# Ranking nanobody variants against an NlpC/P60 domain protein

The starting design is a 115-residue nanobody that sits against a helix and the neighbouring loops of its target, an NlpC/P60 domain-containing protein from Sphingomonadaceae. All structures and binding outcomes here are computed, not measured.

Target sequence: MSNIVERARAMIGVPFRLHGRSGSGLDCVGLAAVALGRDGASDVPCAYGLRSGDVARAEGWLRAAGLRPVTVARPGDLALVRPGPLQLHLMIGTGTGFVHAHAGLGRVVEMPGVSPWPVLGWWRA

Starting design: QLQLVESGGGLVQAGGSMRLSCAASRNITGYVMGWHRQAPGKQRELVAKISRSFSIYADSVKGRFTISRDNTKNTVYLQMNSLKVEDTAVYYCAAYNISTRQEYWGQGTQVTVSS

Computed backbone of the complex, before any changes:
């Protein structure tokens, strides 16, 4: 549990790169995969449904990745959030905030406090 | 205040190996440690990062470079194998304190890979 948050925080400052899965760049799916300790394509959700805003499809991919929904969040859980009507995003909850790959800032960052976007659900490995 | 001093750089032939060291002025257990590099005329890029339990590498060095740490010696290492001319750069040690969000940088050590 604490290892997921530690891995996510270690990625702060890594550049944002769409489809990125390495220290050269990460997107939100790539960051989640690294945090979960997964670095192969077969272990990472192919979450292109995140761009469609299709919650059911995104949740299907989370389940296929072996994550389960939870009702009470704890550090290391993944938050599925909706930044806009056709956008979904994944963030790692730290207990006091979130780590995520921020496309606008161009890098992995940690936001303290509550999510600025609606949290649609929490997912645990 | 954390101070970082790199050593181990120098001239090496392509295909060779080199190990860089980064000595920290105090305990590094709570830090994310990393190596970055900057080639002439290029932007500084991440080479590798290491936390307590996990490491990650840039695509260009994966499988050739290994980052490691010895917390009892407050030292971080970069083992560089199968060196290529494009690995020529100044290599910087960096430390990130997760709690304070402060970054610390060394002054760099030159690595030159000749063909």
């Amino acid at each position: 549990m604490s290892n997921i948050v530690e891995r996510a925080r270690a990625m702060i400052g890594v550049p944002f790169r769409l489809h990125g899965r390495s220290g050269s760049g990460l997107d939100c799916v790539g960051l989640a995969a690294v945090a979960l300790g997964r670095d192969g394509a077969s272990d990472v959700p192919c979450a292109y449904g995140l761009r469609s805003g299709d919650v059911a499809r995104a949740e299907g991919w989370l389940r296929a990745a072996g994550l389960r929904p939870v009702t009470v969040a704890r550090p290391g859980d993944l938050a599925l959030v909706r930044p806009g009507p056709l956008q979904l995003h994944l963030m790692i909850g730290t207990g006091t905030g979130f780590v995520h790959a921020h496309a606008g800032l161009g890098r992995v960052v940690e936001m303290p406090g509550v999510s600025p976007w609606p949290v649609l659900g929490w997912w645990r490995a | 205040q954390l101070q970082l001093v790199e050593s181990g750089g120098g001239l090496v032939q392509a295909g060779g190996s080199m190990r860089l060291s980064c000595a920290a002025s105090r305990n590094i257990t709570g830090y994310v440690m990393g190596w970055h590099r900057q080639a002439p005329g290029k932007q500084r890029e991440l080479v590798a990062k290491i936390s307590r339990s996990f490491s990650i590498y840039a695509d260009s060095v994966k499988g050739r470079f290994t980052i490691s740490r010895d917390n009892t010696k407050n030292t971080v290492y970069l083992q560089m194998n199968s060196l290529k001319v494009e690995d020529t750069a100044v290599y910087y040690c960096a430390a990130y304190n997760i709690s304070t969000r402060q970054e610390y940088w060394g002054q760099g050590t030159q690595v030159t890979v000749s063909s």

Numbering runs sequentially along each chain and follows no antibody scheme. Residues belong to the binder unless marked as the target's.

In CDR2, K49 hydrogen-bonds to the backbone of target A10 and I12, R52 forms a salt bridge with target E6, and F54 lies against target R7, M11 and V34. L46, I56, Y57 and D59 meet the target loop from S22 to S24, and D59 also pairs with target R17. V32 in CDR1 rests on target A10, and I98 in CDR3 on target R9.

Each step is compared with the working design, the best so far. Substitutions carry forward only where stated.

## Step 1: V to F at position 32

Problem: V32 rests on target A10. How does phenylalanine here change predicted affinity?

Solution: It is predicted to lower it. The variant has no reliable pose, but a ring may be too bulky so close to the target helix.

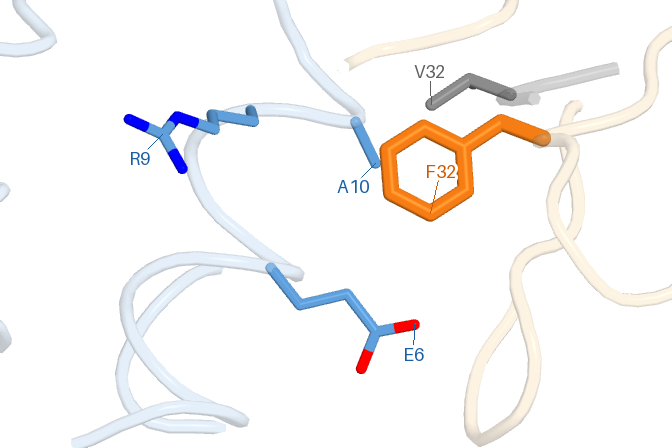
V to F at position 32 beside target E6, R9 and A10, with the old side chain gray, the new one orange and target residues blue. Only one of the repeated predictions is pictured each time, with dashes for its possible hydrogen bonds; the text counts only contacts that most of the models share.

## Step 2: F to I at position 54

Problem: F54 covers target R7, M11 and V34. Is it true that isoleucine would leave modelled binding unaffected?

Solution: No, modelled binding drops, and the binder's placement becomes uncertain. Isoleucine is also hydrophobic, but probably cannot span this patch as a flat ring does.

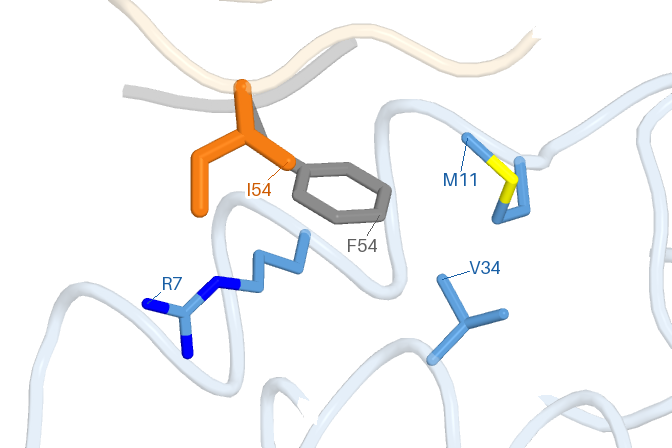
F to I at position 54, laid onto the earlier design's pose, with target R7, M11 and V34.

## Step 3: V to Y at position 32

Problem: Tyrosine replaces the valine touching target A10. Is computed binding increased, decreased or unchanged?

Solution: Computed binding is decreased, and no dependable pose emerges. Both aromatic substitutions lose here, which suggests limited room.

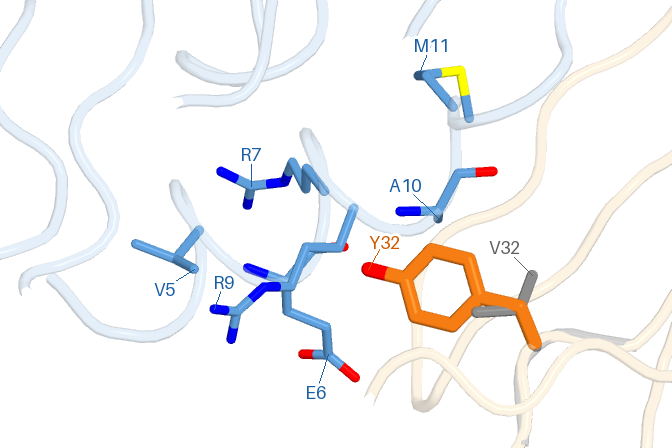
V to Y at position 32, laid onto the earlier design's pose, near target E6, R9 and A10.

## Step 4: S to D at position 53

Problem: S53, in CDR2, makes no lasting contact with the target. Could aspartate weaken the predicted interaction?

Solution: Unlikely; it is expected to strengthen it. D53 forms a salt bridge with target R7, so the gain probably comes from giving an idle position a complementary charge. D53 joins the working design.

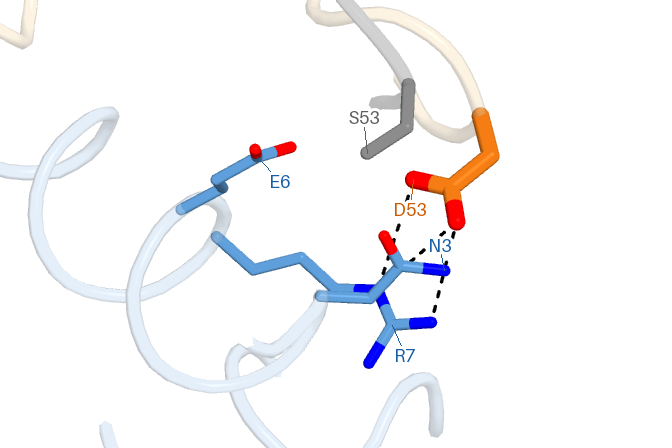
S to D at position 53, with target N3, E6 and R7.

## Step 5: F to E at position 54 and R to K at position 101

Problem: F54 lies against target R7 and V34. R101, in CDR3, pairs with target E110 but sits near the like charge of target R9. Could glutamate at 54 and lysine at 101 cost the binder some modelled grip?

Solution: Yes, the modelled grip loosens greatly, leaving no trustworthy pose. A charge on a largely hydrophobic patch seems the likelier culprit, although the two effects are not separated.

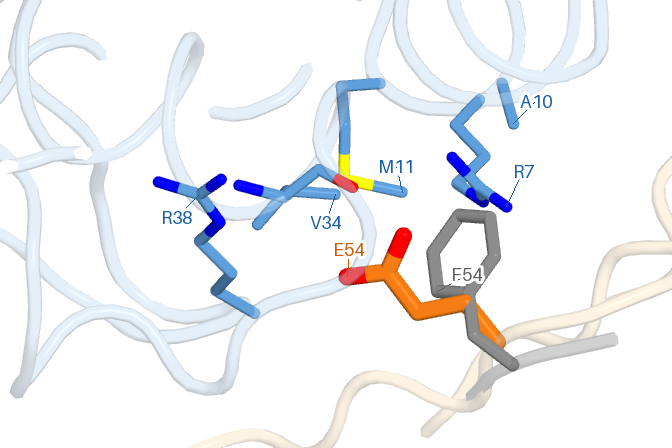
F to E at position 54, laid onto the earlier design's pose, near target R7, M11 and V34.

## Step 6: Y to R at position 96

Problem: Y96, in CDR3, only grazes target R9 and I12. What is the verdict on arginine?

Solution: Beneficial, by prediction. R96 lies against target I12 and hydrogen-bonds to its backbone. Elsewhere, I56 gains contact with target L26, while I98 slips off target R9. Arginine's long stem and hydrogen-donating tip plausibly reach this loop better than a rigid ring. R96 is kept.

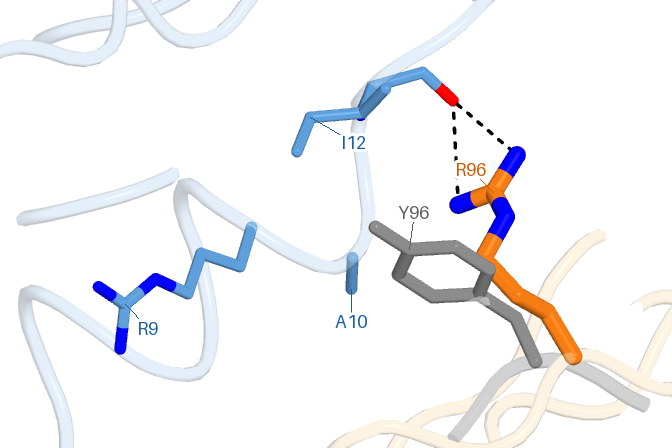
Y to R at position 96, with target R9, A10 and I12.

## Step 7: K to P at position 49 and Y to F at position 57

Problem: K49 bonds to the backbone of target A10 and I12, and Y57 shares a backbone hydrogen bond with target G23. How do proline at 49 and phenylalanine at 57 change predicted affinity?

Solution: Predicted affinity falls sharply, and the binder cannot be placed reliably. Phenylalanine could keep a backbone bond, whereas proline cannot donate lysine's hydrogen bonds and may distort the chain. Suspicion falls on P49, though it is not tested alone.

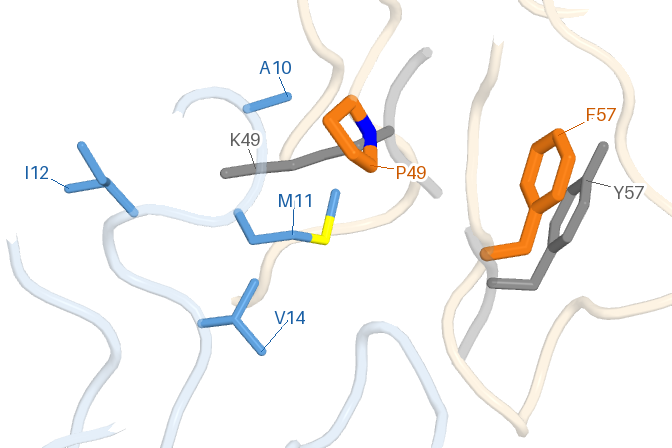
K to P at position 49 and Y to F at position 57, with target A10, M11, I12 and V14.

## Step 8: R to N at position 52 and A to Y at position 58

Problem: In CDR2, R52 pairs with target E6 and A58 brushes target G23 and S24. Would asparagine at 52 and tyrosine at 58 leave computed binding unaffected?

Solution: No, computed binding drops steeply. N52 hardly reaches target E6, while Y58 leans on target S24. The lost salt bridge, the added bulk or both could be responsible.

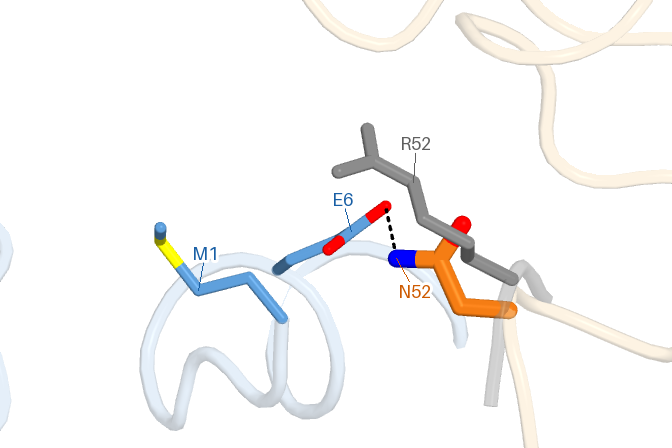
R to N at position 52, with target M1 and E6.

## Step 9: I to L at position 98 and R to N at position 101

Problem: I98 now just skims target E6, while R101 pairs with target E110 close to target R9. With leucine at 98 and asparagine at 101, is predicted binding increased, decreased or unchanged?

Solution: Predicted binding is increased. L98 settles on target R9 and A10, and N101 lightly touches target I12 and E110. F54 adds contact with target A10 and M11, R96 moves its hydrogen bond to the backbone of target R9, and I56 leaves target L26. A closer fit to the helix and relief of charge repulsion may both contribute. Both substitutions carry forward.

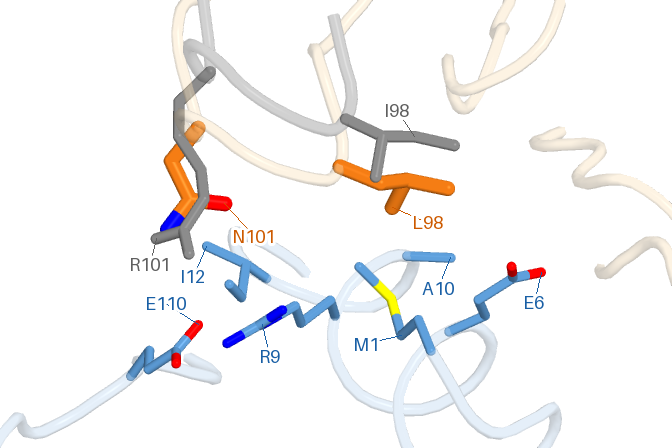
I to L at position 98 and R to N at position 101, near target R9, A10, I12 and E110.

## Step 10: R to S at position 52 and N to L at position 101

Problem: R52 hydrogen-bonds to target N3 and pairs with target E6, while N101 grazes target I12 and E110. Could serine at 52 and leucine at 101 weaken the modelled interaction?

Solution: Unlikely; together they are expected to strengthen it. S52 hydrogen-bonds to target E6, and L101 nestles against target R9, I12 and E110, though R96 loses its bond to target R9. Leucine plausibly suits the isoleucine and the carbon stems of the two charged residues, but this step cannot divide the credit. Both substitutions enter the working design.

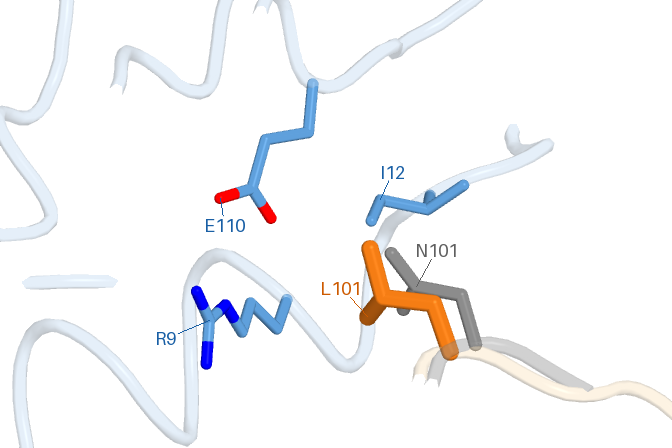
N to L at position 101, with target R9, I12 and E110.

## Step 11: R to Y at position 96 and L to V at position 98

Problem: R96 rests on target I12. L98 contacts target E6, R9 and A10, and its backbone hydrogen-bonds to that arginine. Could tyrosine at 96 and valine at 98 cost some predicted grip?

Solution: Yes, the predicted grip loosens greatly, with no convincing pose. Tyrosine already ranks below arginine at 96, and valine may be too short to cover the helix.

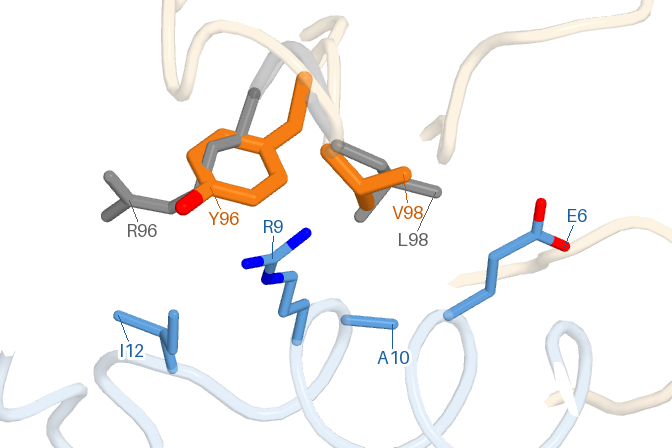
R to Y at position 96 and L to V at position 98, with target E6, R9, A10 and I12.

## Step 12: L to G at position 101

Problem: L101 lies against target R9, I12 and E110. What is the verdict on glycine?

Solution: It is predicted to be detrimental. G101 holds no stable contact, and L98 loses its backbone bond to target R9 and its contact with target A10, although D53 gains a hydrogen bond to target N3. Leucine at 101 seems both to cover the target and to steady CDR3.

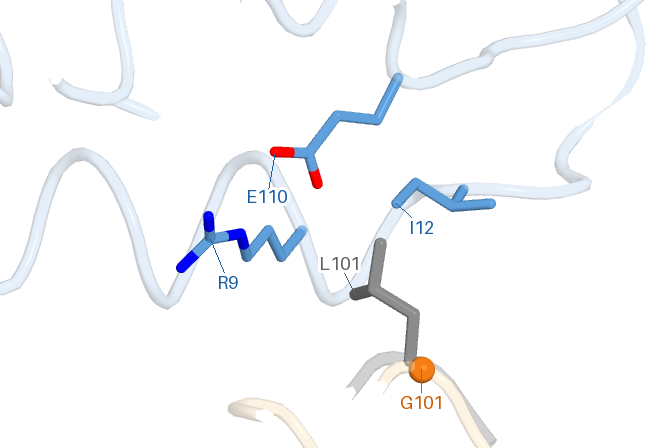
L to G at position 101, with target R9, I12 and E110.

## Step 13: K to W at position 49 and R to D at position 96

Problem: K49 bonds to the backbone of target A10 and I12 and touches target V14, while R96 rests on target I12. How do tryptophan at 49 and aspartate at 96 change computed affinity?

Solution: Computed affinity falls sharply, and the pose is unresolved. Tryptophan may crowd the site, and aspartate is short and poorly matched to backbone oxygens. Either could explain the loss.

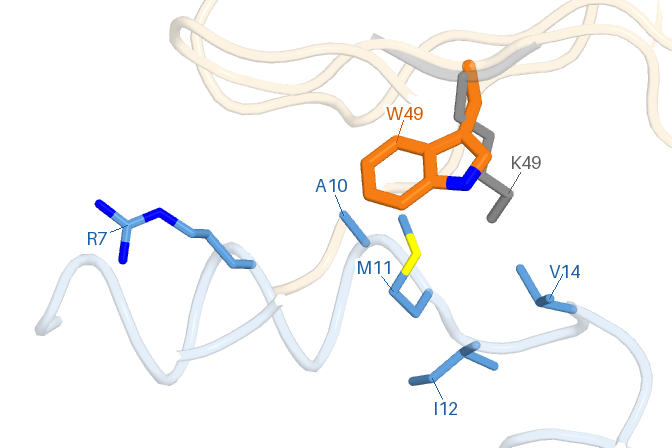
K to W at position 49, laid onto the earlier design's pose, near target A10, I12 and V14.

## Step 14: R to Q at position 96 and L to H at position 101

Problem: R96 and L101 both touch target I12, and L101 also meets target R9 and E110. Is it true that glutamine at 96 and histidine at 101 would leave predicted binding unaffected?

Solution: No, predicted binding drops a long way. Q96 only brushes target R9 and I12, while H101 contacts target R9 and hydrogen-bonds to target E110. K49 leaves target V14, and L98 loses target A10 and its backbone bond to target R9. The new polar bond apparently cannot offset the looser fit.

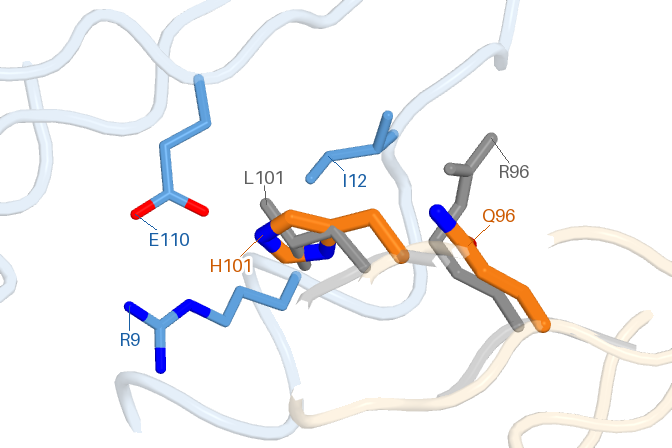
R to Q at position 96 and L to H at position 101, with target R9, I12 and E110.

## Step 15: R to Q at position 96

Problem: Glutamine alone replaces the arginine resting on target I12. Is modelled binding increased, decreased or unchanged?

Solution: Modelled binding is greatly decreased, so this substitution suffices for a large loss. Q96 merely grazes target R9, while K49, L98 and L101 lose contact with target V14, A10 and E110, respectively. Arginine's reach seems to help seat its neighbours.

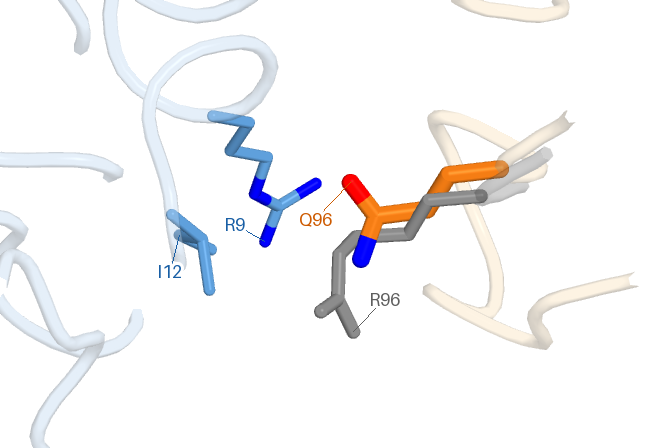
R to Q at position 96, with target R9 and I12.

## Step 16: S to L at position 52 and L to D at position 101

Problem: S52 hydrogen-bonds to target E6, and L101 covers target R9, I12 and E110. Could leucine at 52 and aspartate at 101 weaken the computed interaction?

Solution: Yes, they are expected to weaken it greatly. L52 finds no lasting partner, and D101 scarcely meets target I12. K49 and L98 lose the same contacts as in step 14. Leucine's side chain cannot hydrogen-bond, and aspartate may repel target E110, so both could contribute.

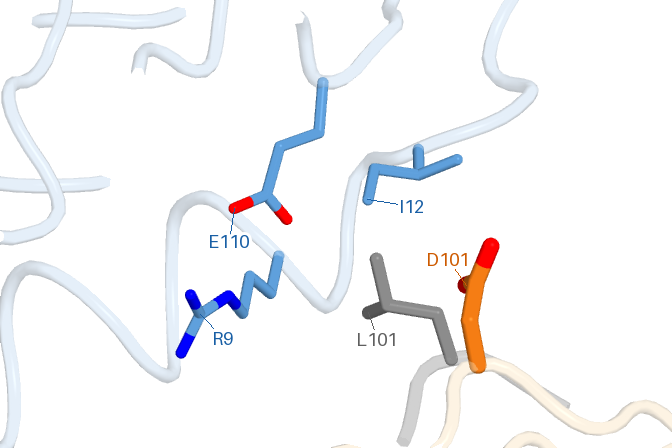
L to D at position 101, with target R9, I12 and E110.

## Step 17: K to R at position 49

Problem: K49 bonds to the backbone of target A10 and I12 and touches target V14. Could arginine cost the binder some predicted grip?

Solution: Yes, the predicted grip loosens. R49 keeps both backbone bonds but loses target V14, while R96 gains a bond to the backbone of target I12. These contacts do not fully explain the result; lysine's smaller tip may simply fit better.

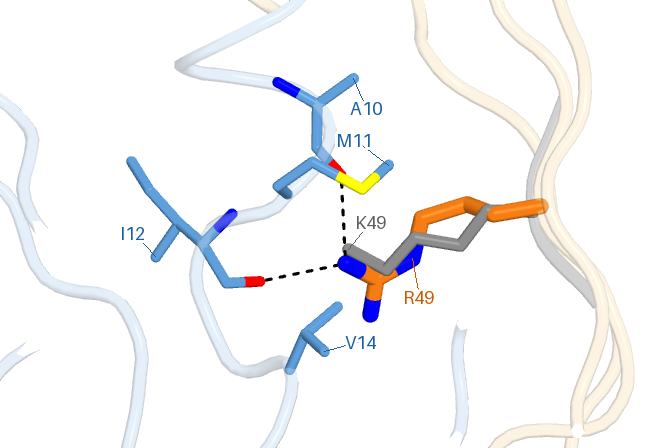
K to R at position 49, with target A10, M11, I12 and V14.

## The resulting design

The best design overall comes from step 10 and is predicted to bind far better than the start. It differs from the start at S52, D53, R96, L98 and L101.

Final sequence: QLQLVESGGGLVQAGGSMRLSCAASRNITGYVMGWHRQAPGKQRELVAKISSDFSIYADSVKGRFTISRDNTKNTVYLQMNSLKVEDTAVYYCAARNLSTLQEYWGQGTQVTVSS

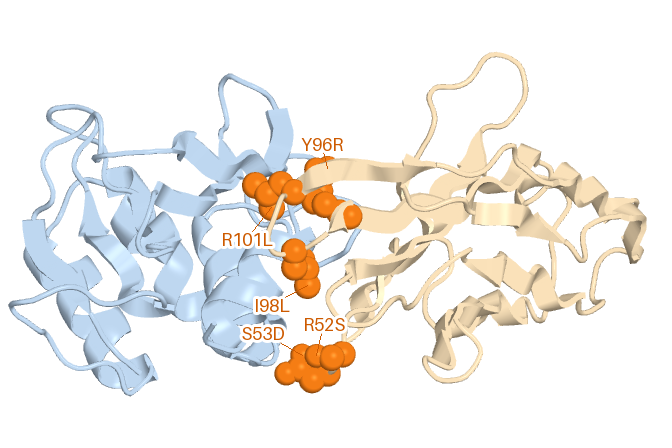
The whole final complex, with the target pale blue, the binder pale orange and side chains that differ from the start as orange spheres.

## What this target wants from a binder

Along the target helix, the predictions favor a compact valine at binder position 32, an aromatic ring at 54 and an acidic side chain at 53, facing target R7. Serine at 52 and leucine at 98 also fit, although each is favored only as part of a pair.

Around target I12, they favor lysine at 49 to bond with the backbone, a long arginine at 96 and a hydrophobic leucine at 101. L46, I56, the Y57 backbone and D59 hold the target loop from S22 to S24 in both the starting and final designs, but their contributions are not tested individually.

The predictions disfavor aromatic bulk at 32, isoleucine at 54, tyrosine or glutamine at 96, glycine at 101 and even the conservative arginine at 49. On the less direct evidence of paired substitutions, they also argue against proline or tryptophan at 49 and acidic side chains at 54, 96 and 101.